Scientist: The target is a bacterial protein containing a polymerase nucleotidyl transferase domain, and our sequence may cover just one domain. The site spans helices, strands and loops, and the binder is a nanobody.

Target: MDATQTTDDLVRQIVQLAHPVKVFLFGSAVRGAMTADSDIDLLVVMPDGTHRRHTAQRLYCEISNIKTAFDLVVATPSDLERHGADSSLIYQTVLKEGKLLYAV

Starting nanobody: QVQLQESGGGLVQPGGSLRLSCAASGFTFDALLMSWVRQAPGEGREWVSYIGGMTGRKYYARSVKGRFTIARDNVKNTLYLLMDSLKSDDTAVYYCARLGYDDDSDELVLHWGQGTQVTVSS

This is the structural model for those sequences.
Amino acid sequence: MDATQTTDDLVRQIVQLAHPVKVFLFGSAVRGAMTADSDIDLLVVMPDGTHRRHTAQRLYCEISNIKTAFDLVVATPSDLERHGADSSLIYQTVLKEGKLLYAV
Amino acid sequence: QVQLQESGGGLVQPGGSLRLSCAASGFTFDALLMSWVRQAPGEGREWVSYIGGMTGRKYYARSVKGRFTIARDNVKNTLYLLMDSLKSDDTAVYYCARLGYDDDSDELVLHWGQGTQVTVSS
Repeated sequence: MDATQTTDDLVRQIVQLAHPVKVFLFGSAVRGAMTADSDIDLLVVMPDGTHRRHTAQRLYCEISNIKTAFDLVVATPSDLERHGADSSLIYQTVLKEGKLLYAV
Repeated sequence: QVQLQESGGGLVQPGGSLRLSCAASGFTFDALLMSWVRQAPGEGREWVSYIGGMTGRKYYARSVKGRFTIARDNVKNTLYLLMDSLKSDDTAVYYCARLGYDDDSDELVLHWGQGTQVTVSS
């Protein structure tokens, strides 16, 4: 199963388990999809009020049959808006270089 | 209670090398991202490198790729930046940053260190 199929399966499971607002692919997987093999990093945007750590823990526990290692960052729209220019260096990388994989 | 303390900066000649360290305390080393950010005199902040929390995957800005290496030692709770082939354009204050969830509030929080000066001059 190639990296694209693995990413699609991962996103499908996240959507089914957590019902996110948006999911972005970022990090080396974005550059790897353009140049080389890489692992999967996802930003999972959940509605405001979501318990971020508990949601991440649940997703790690319940996602199955994914052979490639992956990282999840669970955030809310307020998180993305609240962080200023300093925080935006990291989130600009995700939002400018990342790939939107799912939106409601 | 998260504290980040950078060290290892200094004056170095072009082509030289330095190793920056960032000692972390007040949390388990379960950050979502750890990063190095630099700020040159009179300029805005520029991200340099980050490392993923679970997988340890490394990312670099184009200006430093191939010359800098980010590394993490979970036993010592320390983040490193190994800088080779230094140029005058690398002169800046280098900050360590940690993105994580606050234990009490569950807020997504970015913590900063105090910075360490790197000066590259002939």

Colleague: Every structure and outcome here is computed, with nothing measured. Residues are numbered sequentially along each chain, not by an antibody scheme.

Scientist: In the binder's CDR3 loop, Tyr101 rests against target Arg52 and Arg53 and hydrogen-bonds with Arg53 and the Val74 backbone. What does Tyr101→Glu do?

Colleague: It is predicted to weaken binding, so the start remains the running best. The mutant has no reliable pose, but a negative charge probably cannot substitute for the ring's packing.

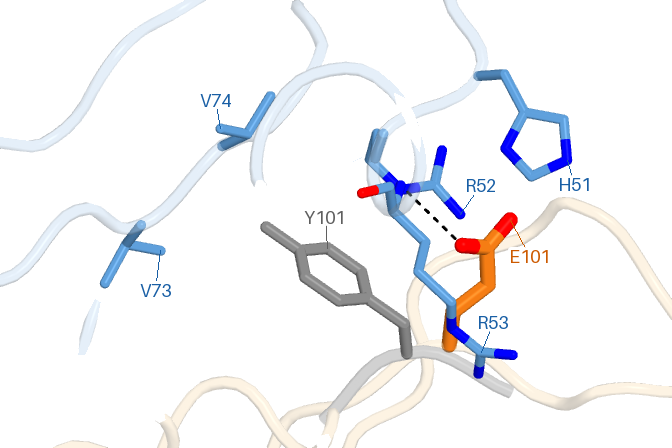
Tyr101→Glu near target Arg52, Arg53 and Val74, with the old side chain gray, the new one orange and target residues blue. These views use one predicted model apiece and draw its polar contacts as dashes; the discussion ignores those that don't recur across predictions.

Scientist: And Thr55→Asp in CDR2? The threonine touches target Ala69, Phe70 and Asp71, hydrogen-bonding to Asp71.

Colleague: Predicted binding is reduced. The geometry is uncertain, though a carboxylate beside target Asp71 would plausibly be repelled.

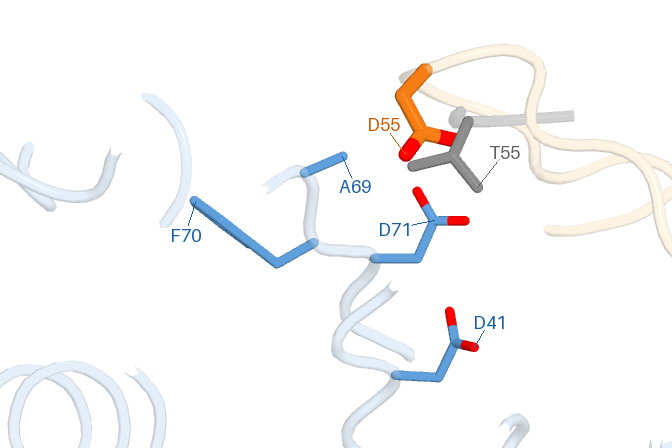
Thr55→Asp near target Ala69, Phe70 and Asp71.

Scientist: What about Asp103→Arg/Leu108→Met in CDR3? The aspartate forms a salt bridge with target Arg53. The leucine contacts target Asp79 and Tyr91, and its backbone hydrogen-bonds to His83.

Colleague: The pair is computed to be unfavorable, with no dependable pose. Arginine facing arginine may hurt, but neither replacement is isolated.

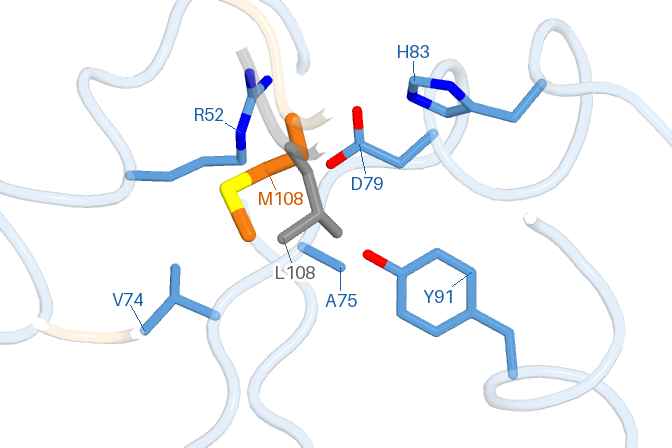
Leu108→Met near target Asp79, His83 and Tyr91.

Scientist: Binder Asp102 in CDR3 only grazes target Arg53. How does Asp102→Ser fare?

Colleague: Predicted binding is essentially unchanged, and the replacement is not kept. The serine's backbone hydrogen-bonds to target Arg53, perhaps offset by contacts lost with target Asp39 and Arg31.

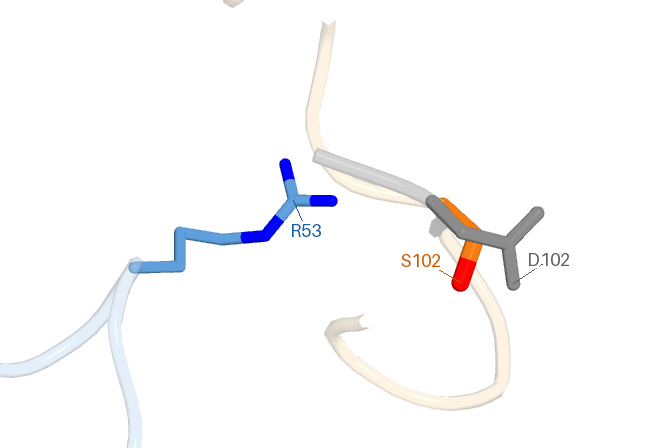
Asp102→Ser beside target Arg53.

Scientist: What of Leu108→Asn, where the leucine lies against target Asp79 and Tyr91?

Colleague: That is a predicted loss. The new contacts are unclear, but a polar amide probably fills this spot less well than leucine.

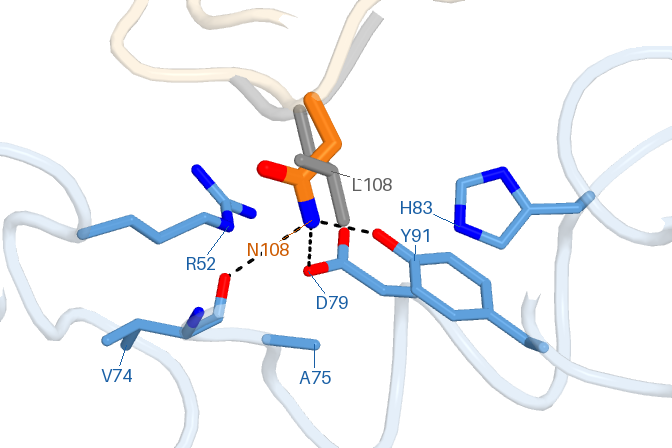
Leu108→Asn near target Asp79, His83 and Tyr91.

Scientist: In CDR2, Tyr59 touches target Gly27 and Arg31 and hydrogen-bonds to Asp41. What happens with Tyr59→Ala?

Colleague: It is predicted to be tolerated, though not carried forward. The ring may be dispensable here, but without a trustworthy pose, contacts cannot explain why.

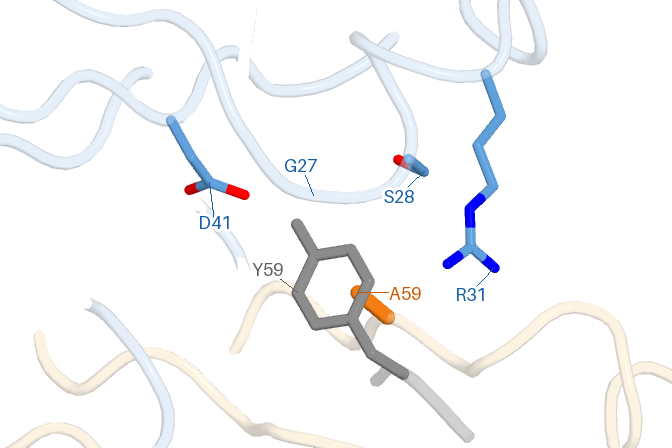
Tyr59→Ala near target Gly27, Arg31 and Asp41.

Scientist: And Val109→Pro, at a CDR3 position that just brushes target His83?

Colleague: It is predicted to be damaging, and no clear pose emerges. Proline restricts the backbone and removes its amide hydrogen, which might distort the loop.

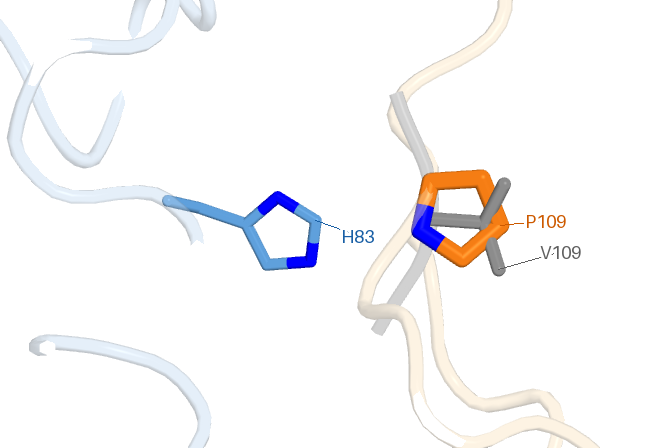
Val109→Pro beside target His83.

Scientist: Consider Tyr59→Lys/Asp106→Glu. The tyrosine hydrogen-bonds to target Asp41. The CDR3 aspartate touches target His51, salt-bridges Arg52 and hydrogen-bonds to the backbones of Arg52 and Arg53.

Colleague: Predicted binding is reduced, with the pose unresolved. Glutamate may be too long for those backbone bonds, although the lysine could also be responsible.

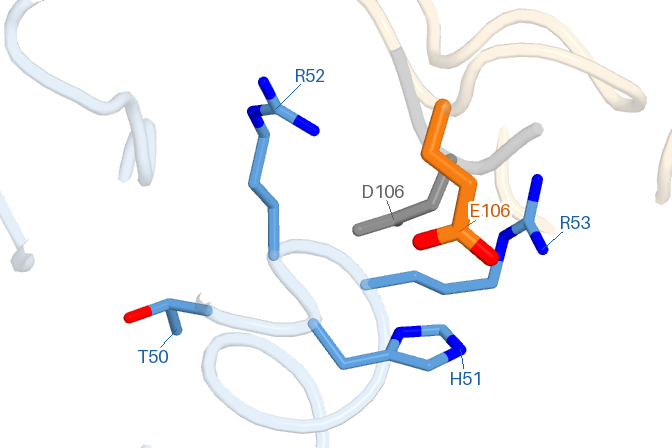
Asp106→Glu near target His51, Arg52 and Arg53.

Scientist: In CDR1, Leu32 leans on target Val73. What does Leu32→Gln give?

Colleague: A predicted loss, so the start is still the running best. Placement is uncertain, but polar glutamine is probably a poorer partner for valine.

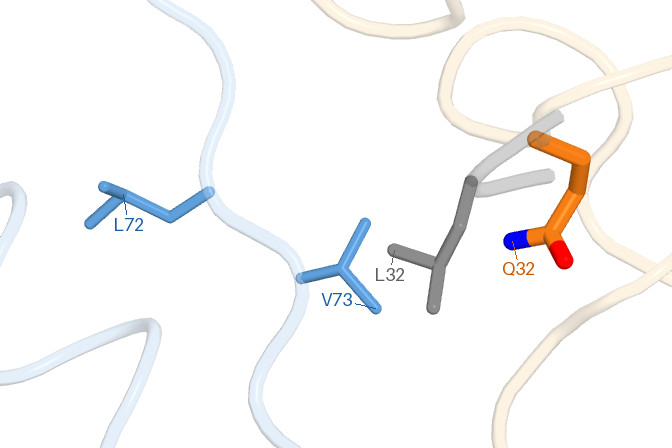
Leu32→Gln, overlaid on the earlier design's pose, near target Leu72 and Val73.

Scientist: How about Met54→Arg in CDR2? The methionine lies against target Tyr60, and its backbone hydrogen-bonds to Asp71.

Colleague: Predicted binding is improved, and this mutant becomes the running best. Arginine keeps both contacts and adds a hydrogen bond to the backbone of target Phe70, while binder Tyr59 loses touch with target Arg31. Positive charge near target Asp71 may also help.

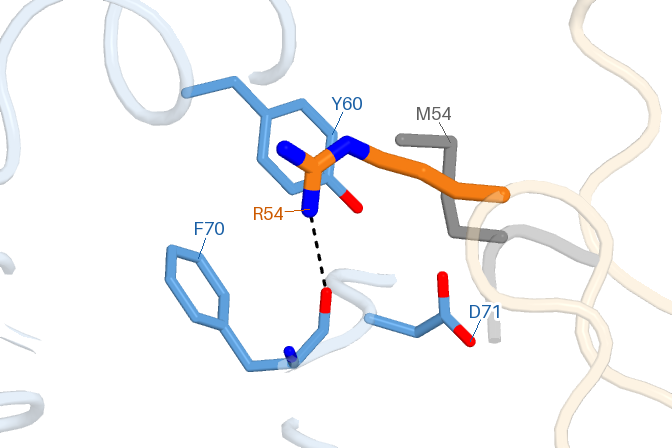
Met54→Arg near target Tyr60, Phe70 and Asp71.

Scientist: On that background, what about Leu33→Ile/Glu107→Pro? The CDR1 leucine now scarcely reaches target Ile90, and the CDR3 glutamate skims target Arg52 and Arg82.

Colleague: The predicted loss is large, and the pair is dropped. There is no reliable pose. Proline might misshape CDR3, but this mutant cannot separate the two effects.

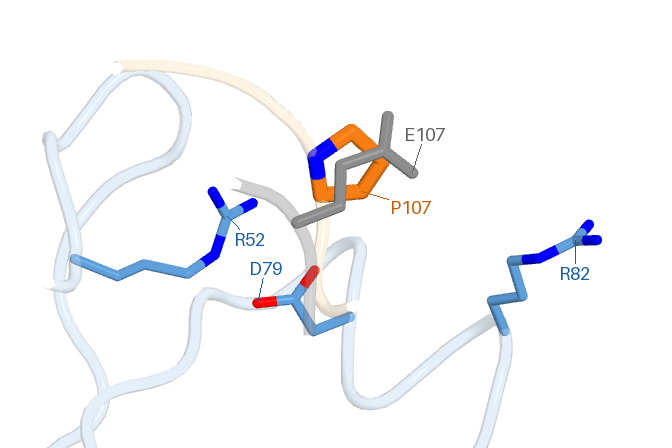
Glu107→Pro near target Arg52, Asp79 and Arg82.

Scientist: Binder Gly52 in CDR2 makes only marginal contact with target Asp71. What does Gly52→Met do?

Colleague: It is predicted to strengthen binding greatly, and joins Arg54 in the running best. Methionine settles against target Phe26, Asp41 and Asp71. Its flexible, nonpolar side chain probably fills space that glycine leaves empty.

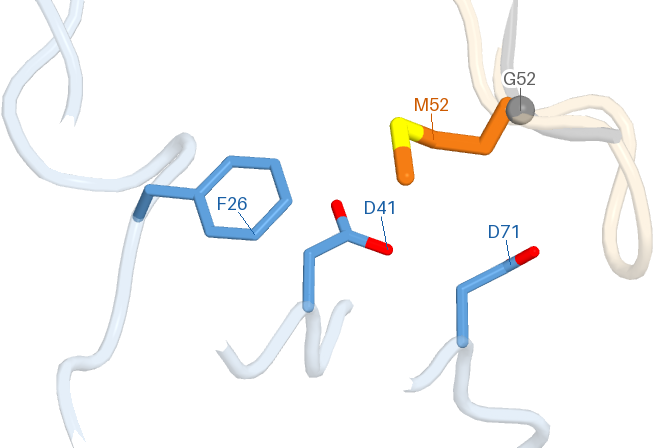
Gly52→Met near target Phe26, Asp41 and Asp71.

Scientist: And Arg57→Glu/Asp106→Gly? The CDR2 arginine salt-bridges target Asp39, while the aspartate bonds with target Arg52 and Arg53.

Colleague: Together they are computed to be highly unfavorable. Glutamate hydrogen-bonds to target Ser28 but puts its charge close to Asp39, while glycine hardly reaches the target. Binder Tyr101 also loses contacts, though Thr55 gains some. Repulsion and lost bonds could both contribute.

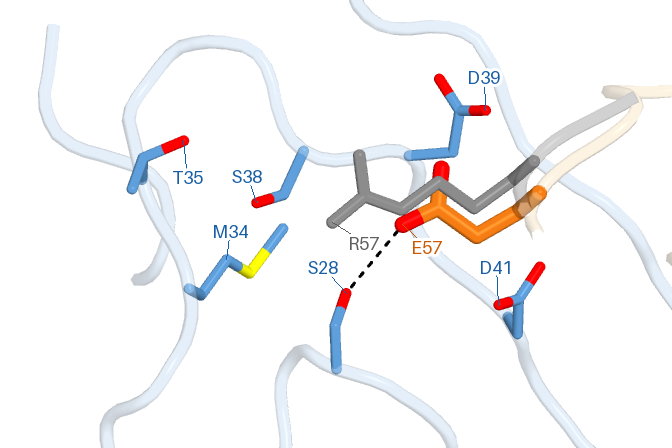
Arg57→Glu near target Ser28, Asp39 and Asp41.

Scientist: What about Met52→Leu/Arg54→Asn? The methionine contacts target Phe26, Asp41 and Asp71, and the arginine contacts target Tyr60 and Asp71.

Colleague: Predicted binding is sharply reduced, so neither is kept. Yet both positions retain their partners, and asparagine hydrogen-bonds to the target Phe70 backbone. Elsewhere, binder Leu32 leaves target Val73 and binder Tyr50 meets target Ile90. These contacts do not explain so large a loss.

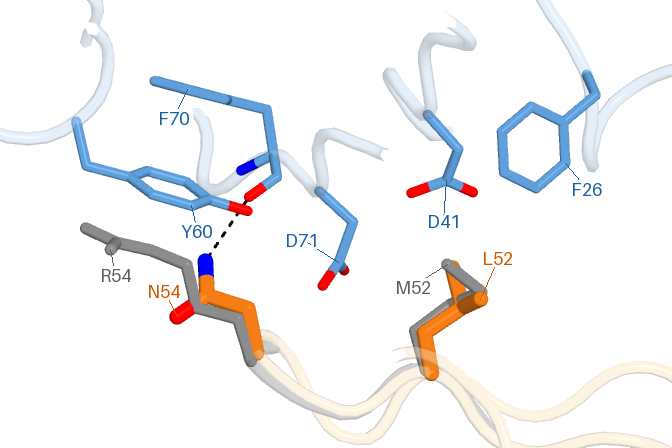
Met52→Leu/Arg54→Asn near target Phe26, Tyr60 and Asp71.

Scientist: In CDR1, Phe29 has no consistent target contact, and Leu33 now rests on target Ile90. How does Phe29→Ser/Leu33→Ile fare?

Colleague: It brings a predicted gain, and both enter the running best. Isoleucine contacts target Phe26 instead, while binder Asp30 and Tyr101 lose bonds to target Arg53. Its branching may suit that ring, but it also appears in the unfavorable mutant with Pro107, and the serine may contribute here.

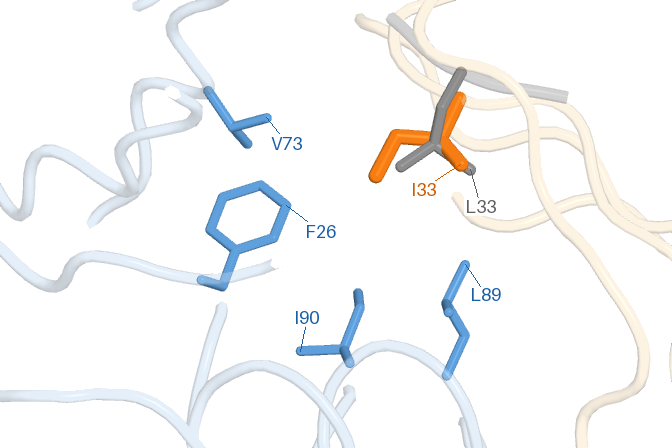
Leu33→Ile near target Phe26 and Ile90.

Scientist: What of Tyr50→Leu/Met52→Asp in CDR2? The tyrosine touches target Leu89, and the methionine sits among target Phe26, Asp41 and Asp71.

Colleague: It is predicted to be severely damaging. No pose is dependable, but an aspartate between two target aspartates would likely be repelled. Losing the tyrosine may matter too.

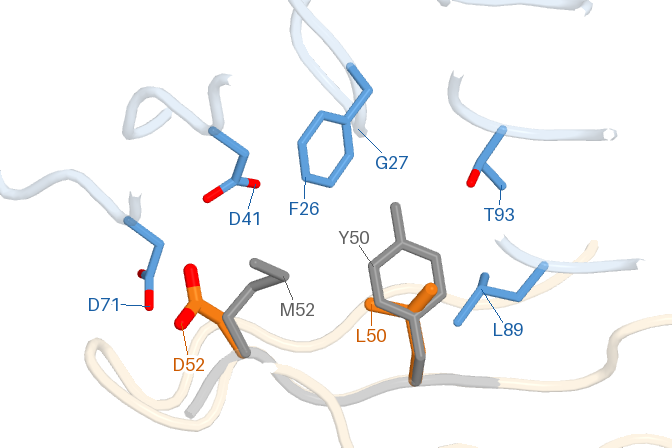
Tyr50→Leu/Met52→Asp, overlaid on the earlier design's pose, near target Phe26, Asp41, Asp71 and Leu89.

Scientist: And Arg54→Phe/Thr55→Tyr? The arginine touches target Tyr60 and hydrogen-bonds to Phe70, and both residues hydrogen-bond to target Asp71.

Colleague: That is a large predicted loss. Phenylalanine only grazes target Asp71, tyrosine lies against Asp39 and Ala69, and those hydrogen bonds disappear. Binder Met52 and Tyr59 lose some packing too, suggesting that the two rings displace the loop.

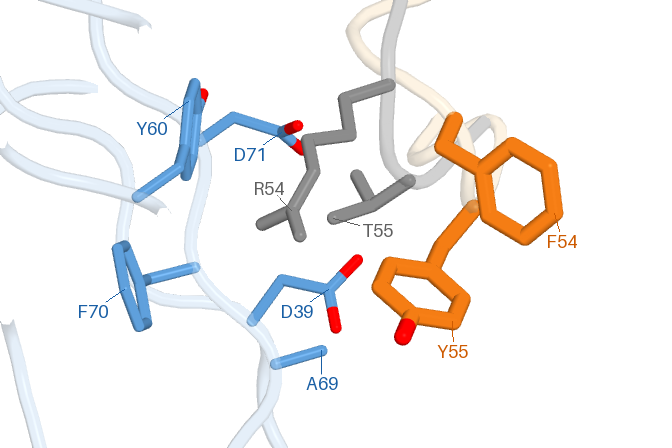
Arg54→Phe/Thr55→Tyr near target Asp39, Tyr60, Ala69 and Asp71.

Scientist: How about Tyr59→Thr/Leu108→Phe? The tyrosine now contacts target Gly27, Ser28 and Asp41, and the leucine contacts target Asp79 and His83.

Colleague: The pair is predicted to weaken binding greatly. Threonine only brushes target Ser28 and Arg31. Phenylalanine reaches target Arg52, Val74, Ala75 and Asp79, but the His83 bond is gone. Since alanine is tolerated at binder position 59 in the starting design, the bulky phenylalanine is the likelier cause, though unproven.

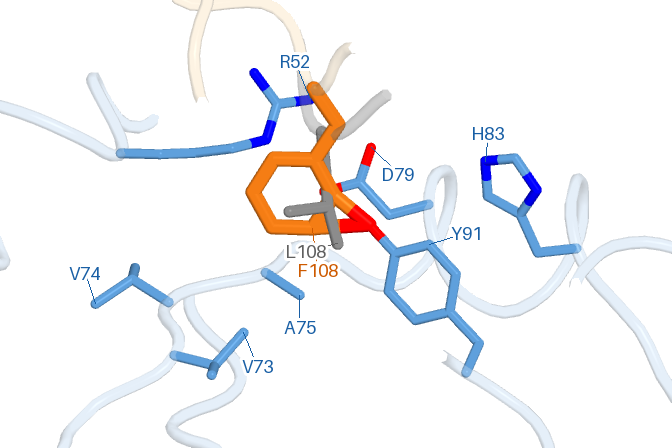
Leu108→Phe near target Arg52, Val74, Asp79 and His83.

Scientist: Binder Asp30 in CDR1 now has no stable target contact. What does Asp30→Pro do?

Colleague: Predicted binding is about the same, so the running best stands. Binder Ile33 gains contact with target Ile90, but proline itself stays clear of the target, which may explain the tolerance.

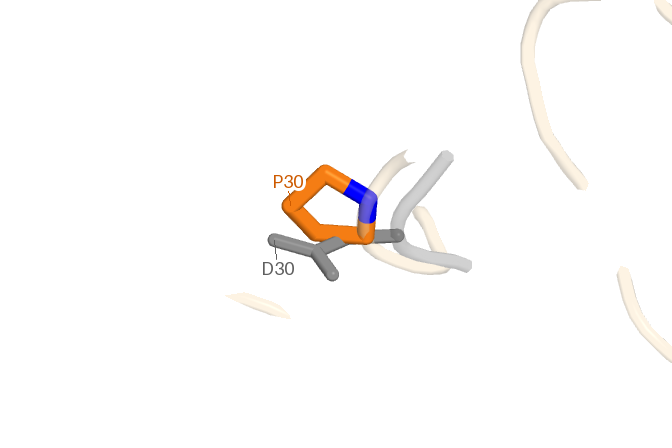
Asp30→Pro, with no target residue close enough to draw.

Scientist: Which design comes out best overall?

Colleague: The one carrying Phe29→Ser/Leu33→Ile/Gly52→Met/Met54→Arg. Its predicted binding is much improved over the start, and its interface is modelled with confidence.

Final nanobody: QVQLQESGGGLVQPGGSLRLSCAASGFTSDALIMSWVRQAPGEGREWVSYIMGRTGRKYYARSVKGRFTIARDNVKNTLYLLMDSLKSDDTAVYYCARLGYDDDSDELVLHWGQGTQVTVSS

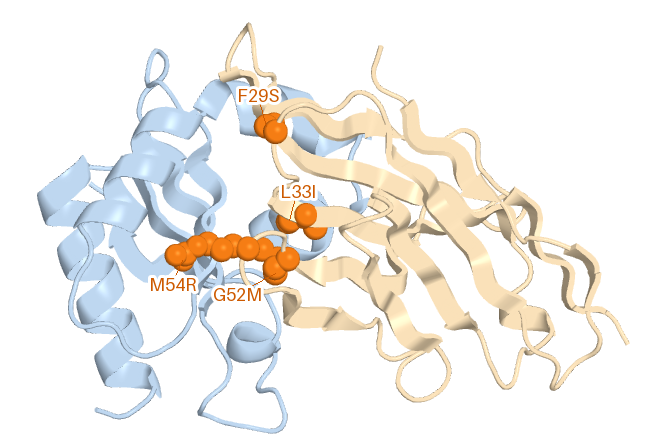
The final complex, with the target pale blue, the binder pale orange and side chains that differ from the start as orange spheres.

Scientist: So what does this target want from a binder?

Colleague: In CDR2, the predictions favor methionine at 52, reaching target Phe26, and arginine at 54, beside target Tyr60. Each has a predicted gain of its own. They also favor keeping small, hydrogen-bonding Thr55 at target Asp71 and, less certainly, positive Arg57 at target Asp39.

In CDR1 they favor nonpolar Leu32 against target Val73, with Ile33 supported only alongside Ser29. In CDR3 they favor aromatic Tyr101 and medium-sized, nonpolar Leu108. Acidic Asp103 and Asp106 appear to suit target Arg53 and Arg52, though that evidence comes from paired replacements.

The predictions argue against acids facing the target's aspartates, glutamine at binder position 32, asparagine at 108, paired aromatic rings at 54 and 55, and proline at 109 or possibly 107.